The site on bacterial large ribosomal subunit protein uL18 posed a mixed chemical problem: hydrophobic side chains lay exposed on its β-strands, next to a helix and loops rich in arginine, lysine and histidine. A binder had to cover the greasy surface while accommodating the charged and polar groups around it.

Target sequence: MAKLTRKQRLSRRHRRIRKHVSGTPERPRLFVRRSLRHMVACLIDDVEGKTLLALTTDSAKFRAAVSGSKTSQAEALGTCLAEKAKEQGITRVVFDRGGHPYHGRVKALAEKARENGLEF

Starting design, a helical minibinder of 71 residues: EDFYEFLESMRPIDKESGAFLRALEAYERGDARELRRIKDAVVERARAEHADFGDFVRMMFDEGIEELESQ

The two are predicted to dock like this:
Amino acid sequence: MAKLTRKQRLSRRHRRIRKHVSGTPERPRLFVRRSLRHMVACLIDDVEGKTLLALTTDSAKFRAAVSGSKTSQAEALGTCLAEKAKEQGITRVVFDRGGHPYHGRVKALAEKARENGLEF
Amino acid sequence: EDFYEFLESMRPIDKESGAFLRALEAYERGDARELRRIKDAVVERARAEHADFGDFVRMMFDEGIEELESQ
């Protein structure tokens, strides 16, 4: 009883993230998640259950156009996200980084998105 | 950790199929075989909607499965 299993530790850790972030067509949810090497950023309409925009650093198009560190790629993704959001008339979003801390690649993406006009 | 967060994040969006809930439960119990079974359908569906996102979903599943099998 003194030791938690790996599953129990993971479950306890994620239970602490109780905030539910929800997007609308007028203020979509900026869904940001990372993998070991890559990131995804989506604008999600939770009312209709639709993904309005999805960009990843692992796509062939992105990889062909952008190089450098994971942090530099996160910055480029944030810039591209803001540009494409603006093309769709979206300037205000609700940031959803989930349980990822606000630093590193997540911060780099977010700061560039804000710098290029997204409000959150 | 990244995979766990991803699966939990996707649960509310994927209510119709329940696939991400089943994937989360399988991951929590270390069931890599079930994750493989779920992966193909989820990836195909995601790719049909947004191909690059679907490929990201595949990468996430593969990372999570590899993690479990290396333990």

All structures and binding effects described here were computed, and it would take experiments to confirm them. Each mutation was made in the binder and judged against the parent sequence, meaning the best design up to that point.

## Mutant 1: D55N

Asp55, in the binder's fourth helix, only grazed target Asp58. Replacing its acid with an amide was predicted to be neutral. Asn55 made the same marginal contact, suggesting that any repulsion between the acids had mattered little.

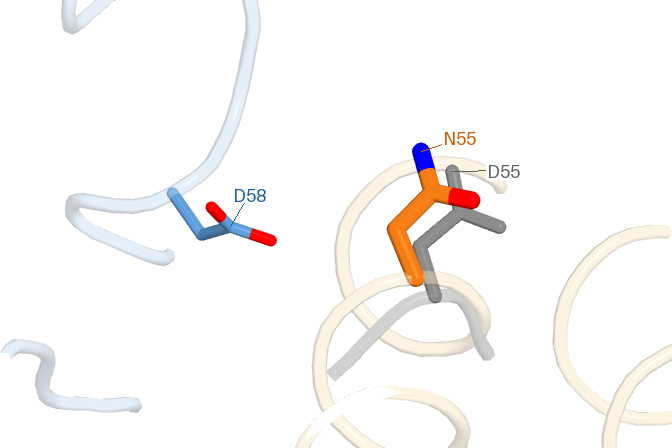
D55N beside target Asp58, with the old side chain in gray, the new one in orange and the target in blue. In every panel, a dashed line is a polar contact in that particular model; the text counts only contacts that most of the models share.

## Mutant 2: Y4L

Tyr4, in the first helix, lay against target Leu10 and His14. Leucine here gave a predicted loss. It found no lasting contact, the binder shifted, and the hydrogen bonds from binder Glu5 to target His14 and binder Ser9 to target Arg33 disappeared. The branched side chain may have fitted poorly against the target helix.

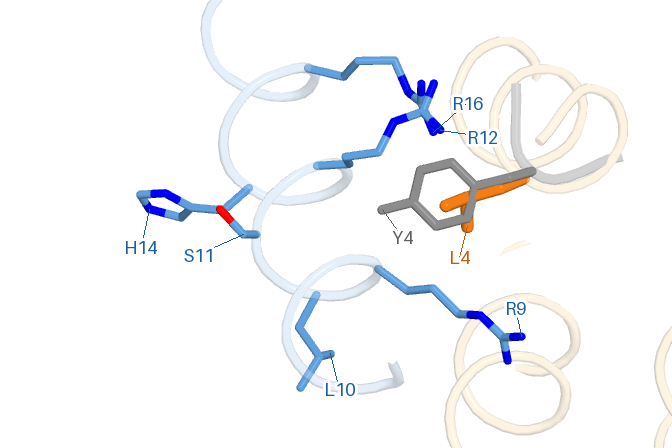
Y4L with the target helix around Leu10 and His14.

## Mutant 3: M59Y

Met59, in the fourth helix, touched target loop residues Ser35 and His38. With tyrosine, predicted affinity stayed about the same. Tyr59 kept only Ser35, and the binder repositioned. New contacts with target Arg29, Asp46 and Gly49 perhaps offset losses such as the salt bridge from binder Asp2 to target Arg34.

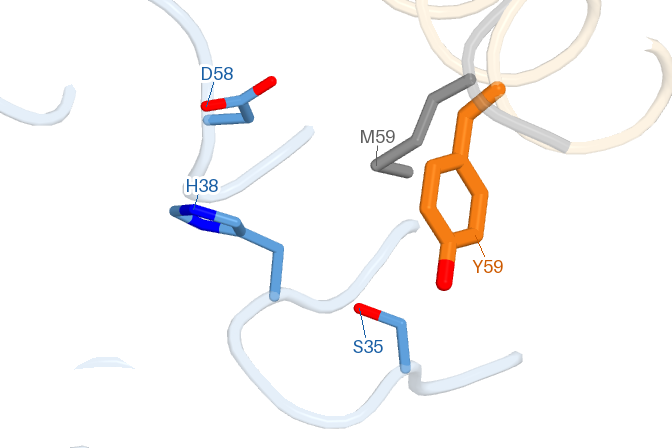
M59Y near target Ser35, His38 and Asp58.

## Mutant 4: S9I

Ser9, in the first helix, sat against target Phe31 and hydrogen-bonded to target Arg33. Isoleucine was predicted to be strongly deleterious. The mutant could not be placed reliably on the target, so its contacts were unknown, but a bulky β-branched side chain plausibly had no room so near the sheet.

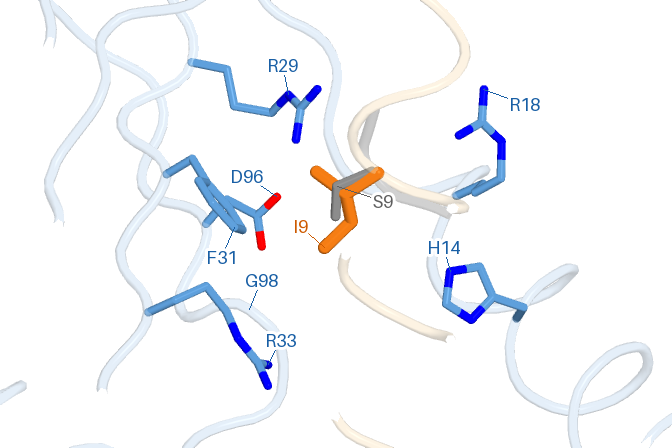
S9I among target residues including Arg29, Phe31 and Arg33.

## Mutant 5: F6M

Phe6, also in the first helix, rested on target Phe31 and Arg33. Predicted affinity decreased with methionine. Met6 merely brushed Phe31, and binder Phe53 lost contact with target Val40. A flat ring probably covered the aromatic and arginine surfaces better than a flexible chain could.

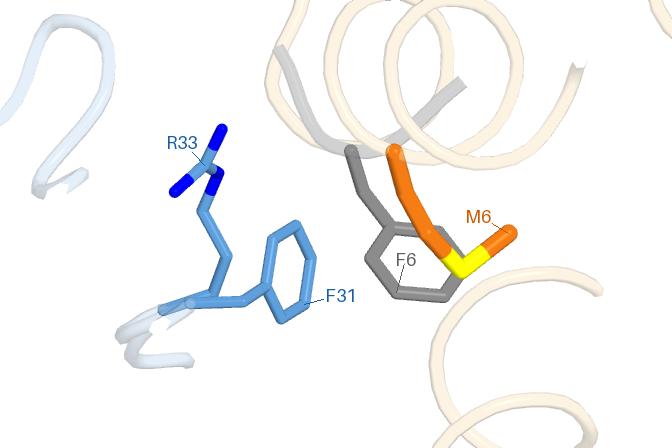
F6M opposite target Phe31 and Arg33.

## Mutant 6: E1L

Glu1, at the binder's N-terminus, formed a salt bridge with target Arg13. Changing it to leucine left predicted affinity essentially unchanged. Leu1 hardly reached Arg13. An exposed ion pair at a chain end competes with water, which may explain why this one was dispensable.

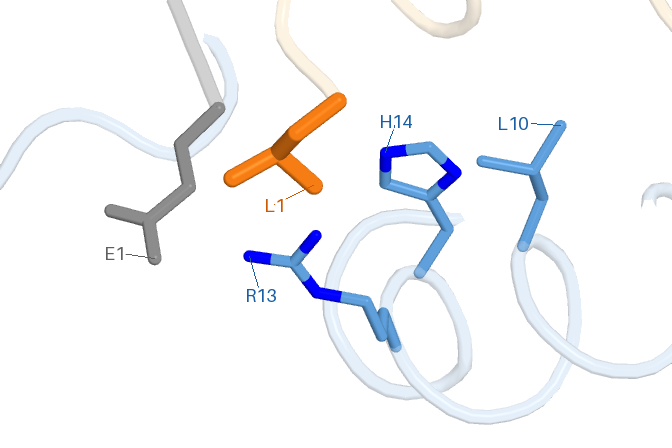
E1L near target Leu10, Arg13 and His14.

## Mutant 7: P12R

Pro12, in the loop after the first helix, had no consistent contact with the target. Arginine produced a predicted gain, and P12R entered the parent sequence. The contacts did not explain this: the new side chain sat near the like charge of target Arg29, while binder Glu5 lost its hydrogen bond to target His14.

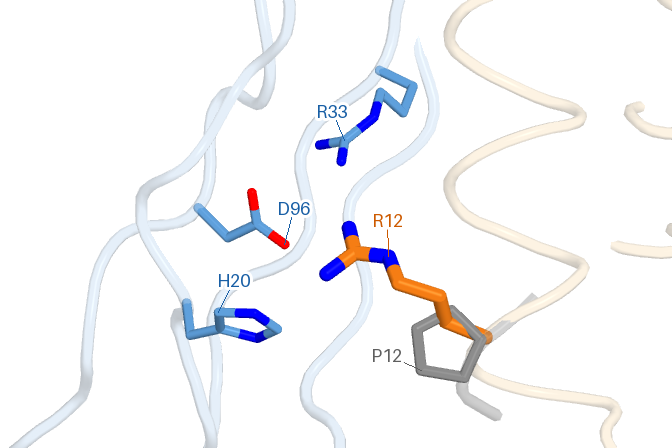
P12R with target His20, Arg33 and Asp96.

## Mutant 8: L68K

Leu68, late in the fourth helix, leaned on target Arg6. Lysine was predicted to be deleterious. Lys68 made no persistent target contact, possibly because leucine could lie along the arginine's hydrocarbon stem whereas another positive charge was repelled.

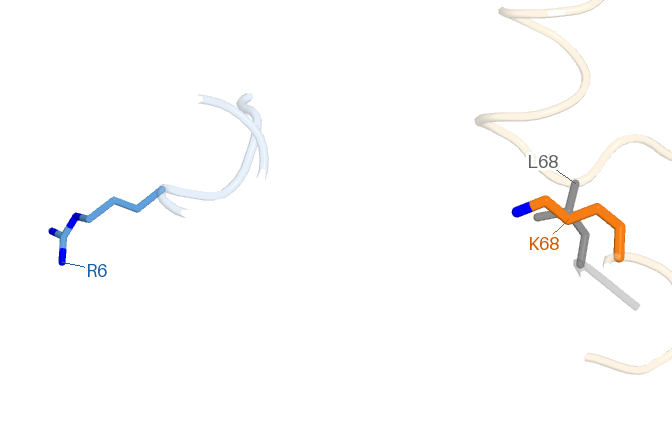
L68K beside target Arg6.

## Mutant 9: S9G

Binder Ser9, the neighbor of target Phe31 and Arg33, was this time changed to glycine. The result was a large predicted gain, and S9G joined P12R in the parent sequence.

The Gly9 backbone hydrogen-bonded to target Arg29. Binder Glu5 exchanged its salt bridge with target Arg33 for a hydrogen bond from its own backbone, binder Arg12 bonded to the backbone of target Val21, and binder Phe53 reached target Ala54. Glycine usually costs helix stability, but removing the side chain probably let this helix settle closer to the sheet. Tight space would also account for the predicted loss with isoleucine.

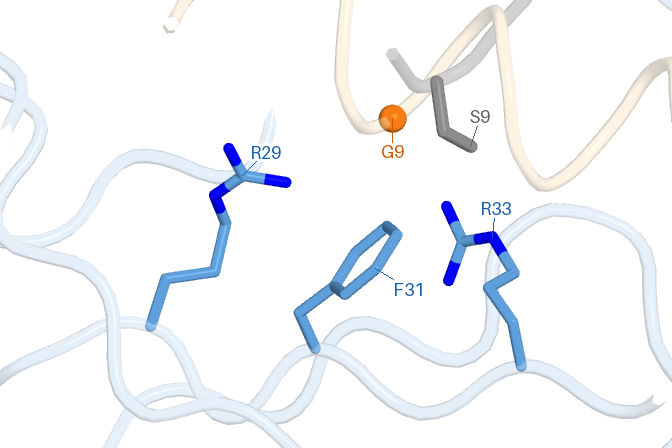
S9G facing target Arg29, Phe31 and Arg33.

## Mutant 10: Y4G

Binder Tyr4 still contacted target Leu10 and His14, and now also hydrogen-bonded to the histidine. Predicted affinity increased when it became glycine, so Y4G was carried forward.

Gly4 only skimmed target Arg15, but binder Glu5 gained a salt bridge with that arginine, and binder Phe6 reached target Val40. Removing the ring may have freed its neighbors to fit better, whereas leucine had retained bulk without the ring's contacts. Leucine was tested before P12R and S9G, however, so the comparison was indirect.

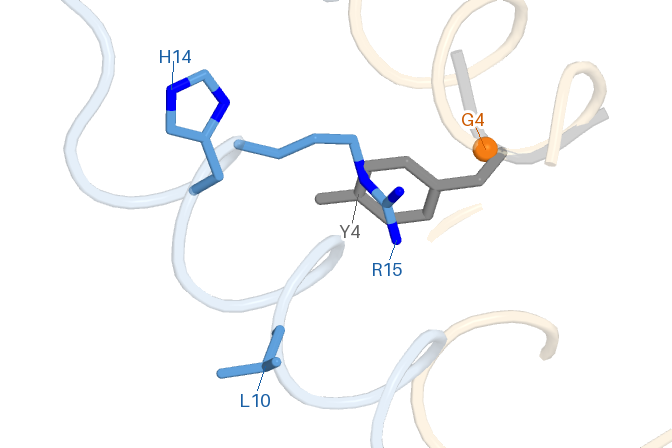
Y4G near target Leu10, His14 and Arg15.

## Mutant 11: R12V

By now binder Arg12 touched target His20 and formed a salt bridge with target Asp46, while remaining near target Arg29. Valine brought a predicted loss. Val12 made only glancing contact with these residues, and binder Arg29 and Gly30 lost their hold on the target's N-terminus. A short hydrophobic side chain may have been a poor match for these polar surroundings.

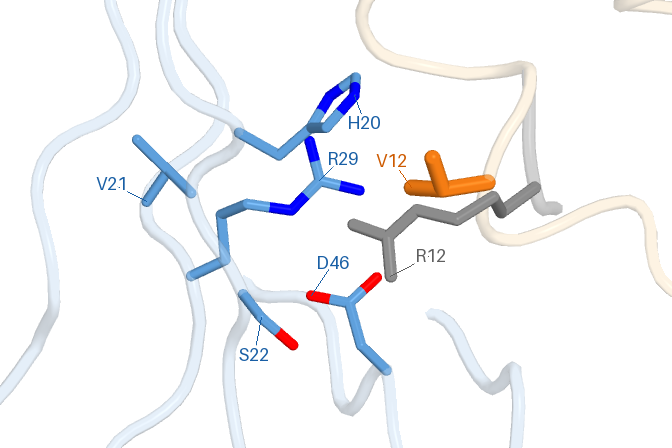
R12V among target residues including His20, Arg29 and Asp46.

## Mutant 12: F53S

Phe53, in the fourth helix, covered Val40, Cys42 and Ala54 on the target's strands. Substituting serine decreased predicted affinity. Ser53 scarcely touched Ala54, and binder His50 lost its packing and hydrogen bond with target Thr51. The small polar side chain likely left the hydrophobic patch uncovered and loosened the adjoining loop.

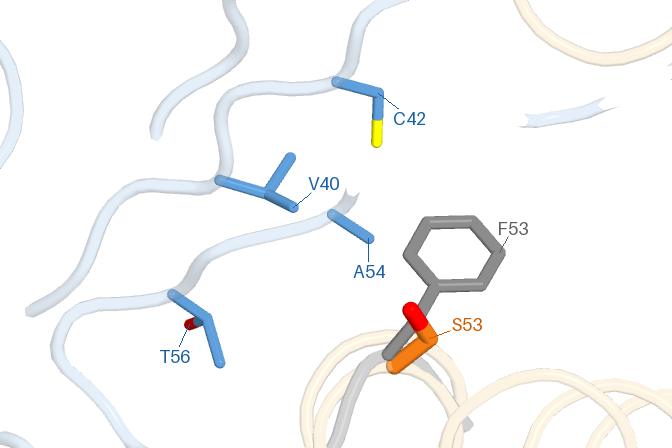
F53S over target Val40, Cys42, Ala54 and Thr56.

## Mutant 13: E8I

Glu8, in the first helix, lay alongside target Arg15. The change to isoleucine was predicted to be deleterious. Ile8 contacted target Arg13 and Ile17 instead, and binder Glu5 traded its salt bridges with target Arg15 and Arg18 for a bridge to Arg16. The new packing apparently did not repay the disturbance to this charged network.

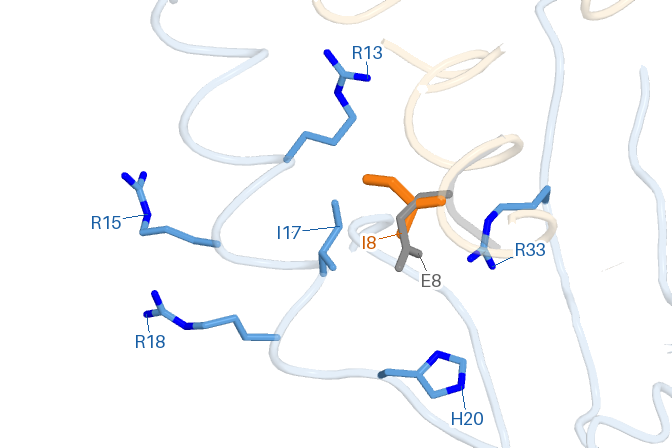
E8I with target residues including Arg13, Arg15, Ile17 and Arg18.

## Mutant 14: F56L

Phe56, a helical turn from binder Phe53, spanned target His38, Met39, Val40 and Thr56. A predicted loss followed its replacement with leucine. Leu56 kept Val40 and Thr56 and picked up target Ala54, but no longer reached His38 or Met39. Hydrophobicity alone seemed insufficient without the breadth of the ring.

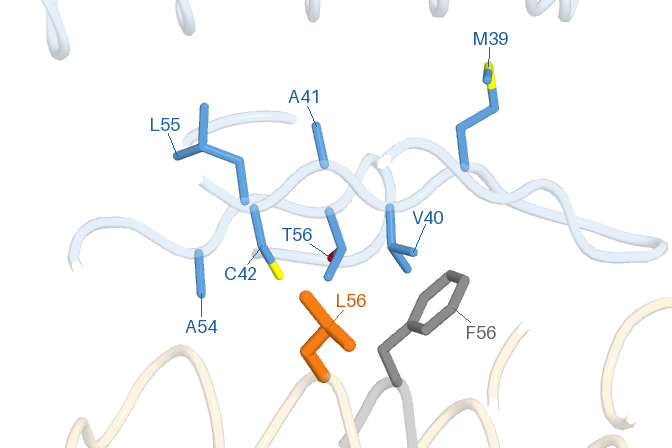
F56L against the target strands around Met39, Val40, Ala54 and Thr56.

## Mutant 15: F56R

The same binder Phe56, seated over target Val40 and its neighbors, was next changed to arginine. Predicted affinity decreased sharply. No dependable binding arrangement emerged, so the new contacts could not be assessed. The likely cost was burying a charge on a mostly nonpolar patch, on top of losing the ring.

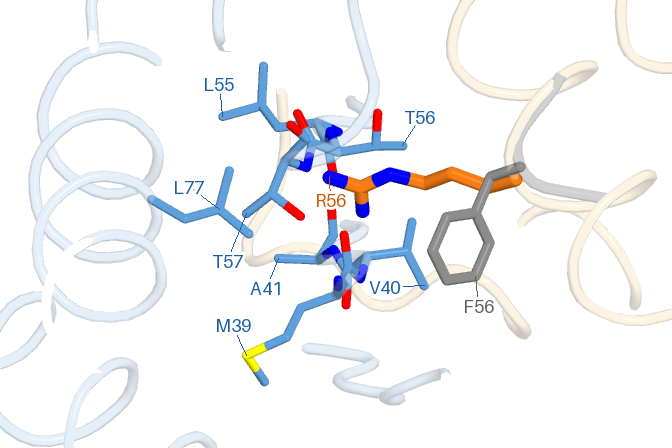
F56R laid onto the parent's pose, near target Met39, Val40 and Thr56.

## Mutant 16: R12H

Binder Arg12, with its contact to target His20 and salt bridge to target Asp46, was changed to histidine. This was predicted to be neutral, and the parent sequence kept arginine. His12 had no stable target contact, although binder Glu8 gained a hydrogen bond to target His20, which may have compensated. Since histidine matched arginine while proline and valine fell short, polarity or loop conformation perhaps mattered more than the salt bridge.

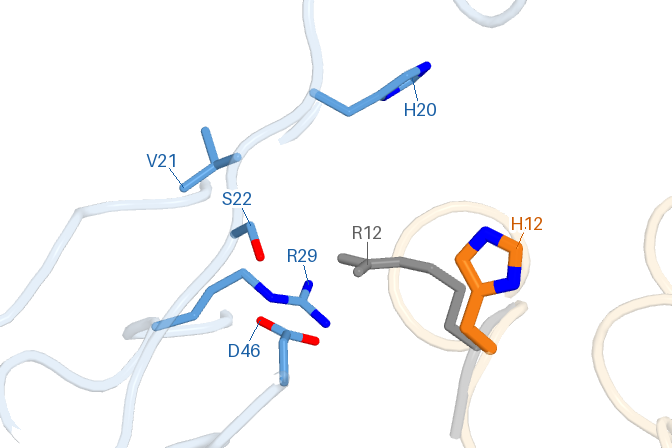
R12H near target His20, Arg29 and Asp46.

## The final design and what the target wanted

The best design combined Y4G, S9G and P12R. It showed a large predicted gain over the start, with a confidently modelled interface.

Final sequence: EDFGEFLEGMRRIDKESGAFLRALEAYERGDARELRRIKDAVVERARAEHADFGDFVRMMFDEGIEELESQ

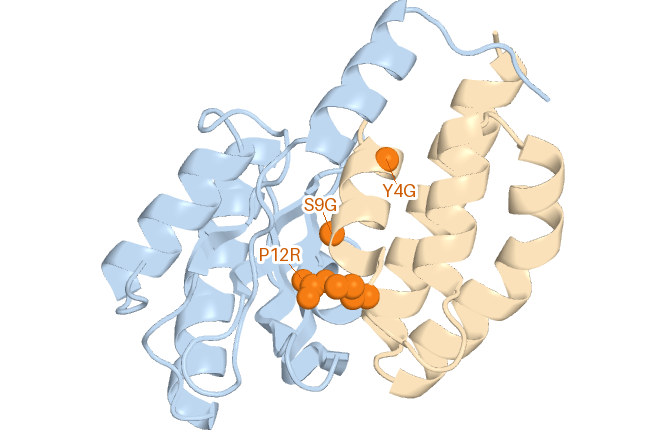
The final complex, with the target in pale blue, the binder in pale orange and the mutated positions as orange spheres.

The predictions favored aromatic rings over the target's sheet: binder Phe6 on target Phe31, Arg33 and Val40, binder Phe53 on target Val40, Cys42 and Ala54, and binder Phe56 on target His38 through Val40 and Thr56. Along the first helix they favored minimal bulk at position 9 and, in that background, glycine at position 4. Acidic residues suited the face toward the target's arginines, where binder Glu8 lay against target Arg15 and binder Glu5, which was never mutated, paired with target Arg15 and Arg18. Binder position 12 did best with polar arginine or histidine, while positions 1, 55 and 59 each tolerated the one substitution tried.

The binder changes to avoid, according to the predictions, were above all a bulky branched side chain at position 9 and a positive charge at 56. Also disfavored were giving up any of those phenylalanine rings, placing branched hydrophobic residues at 4, 8 or 12, and replacing Leu68 with lysine beside target Arg6.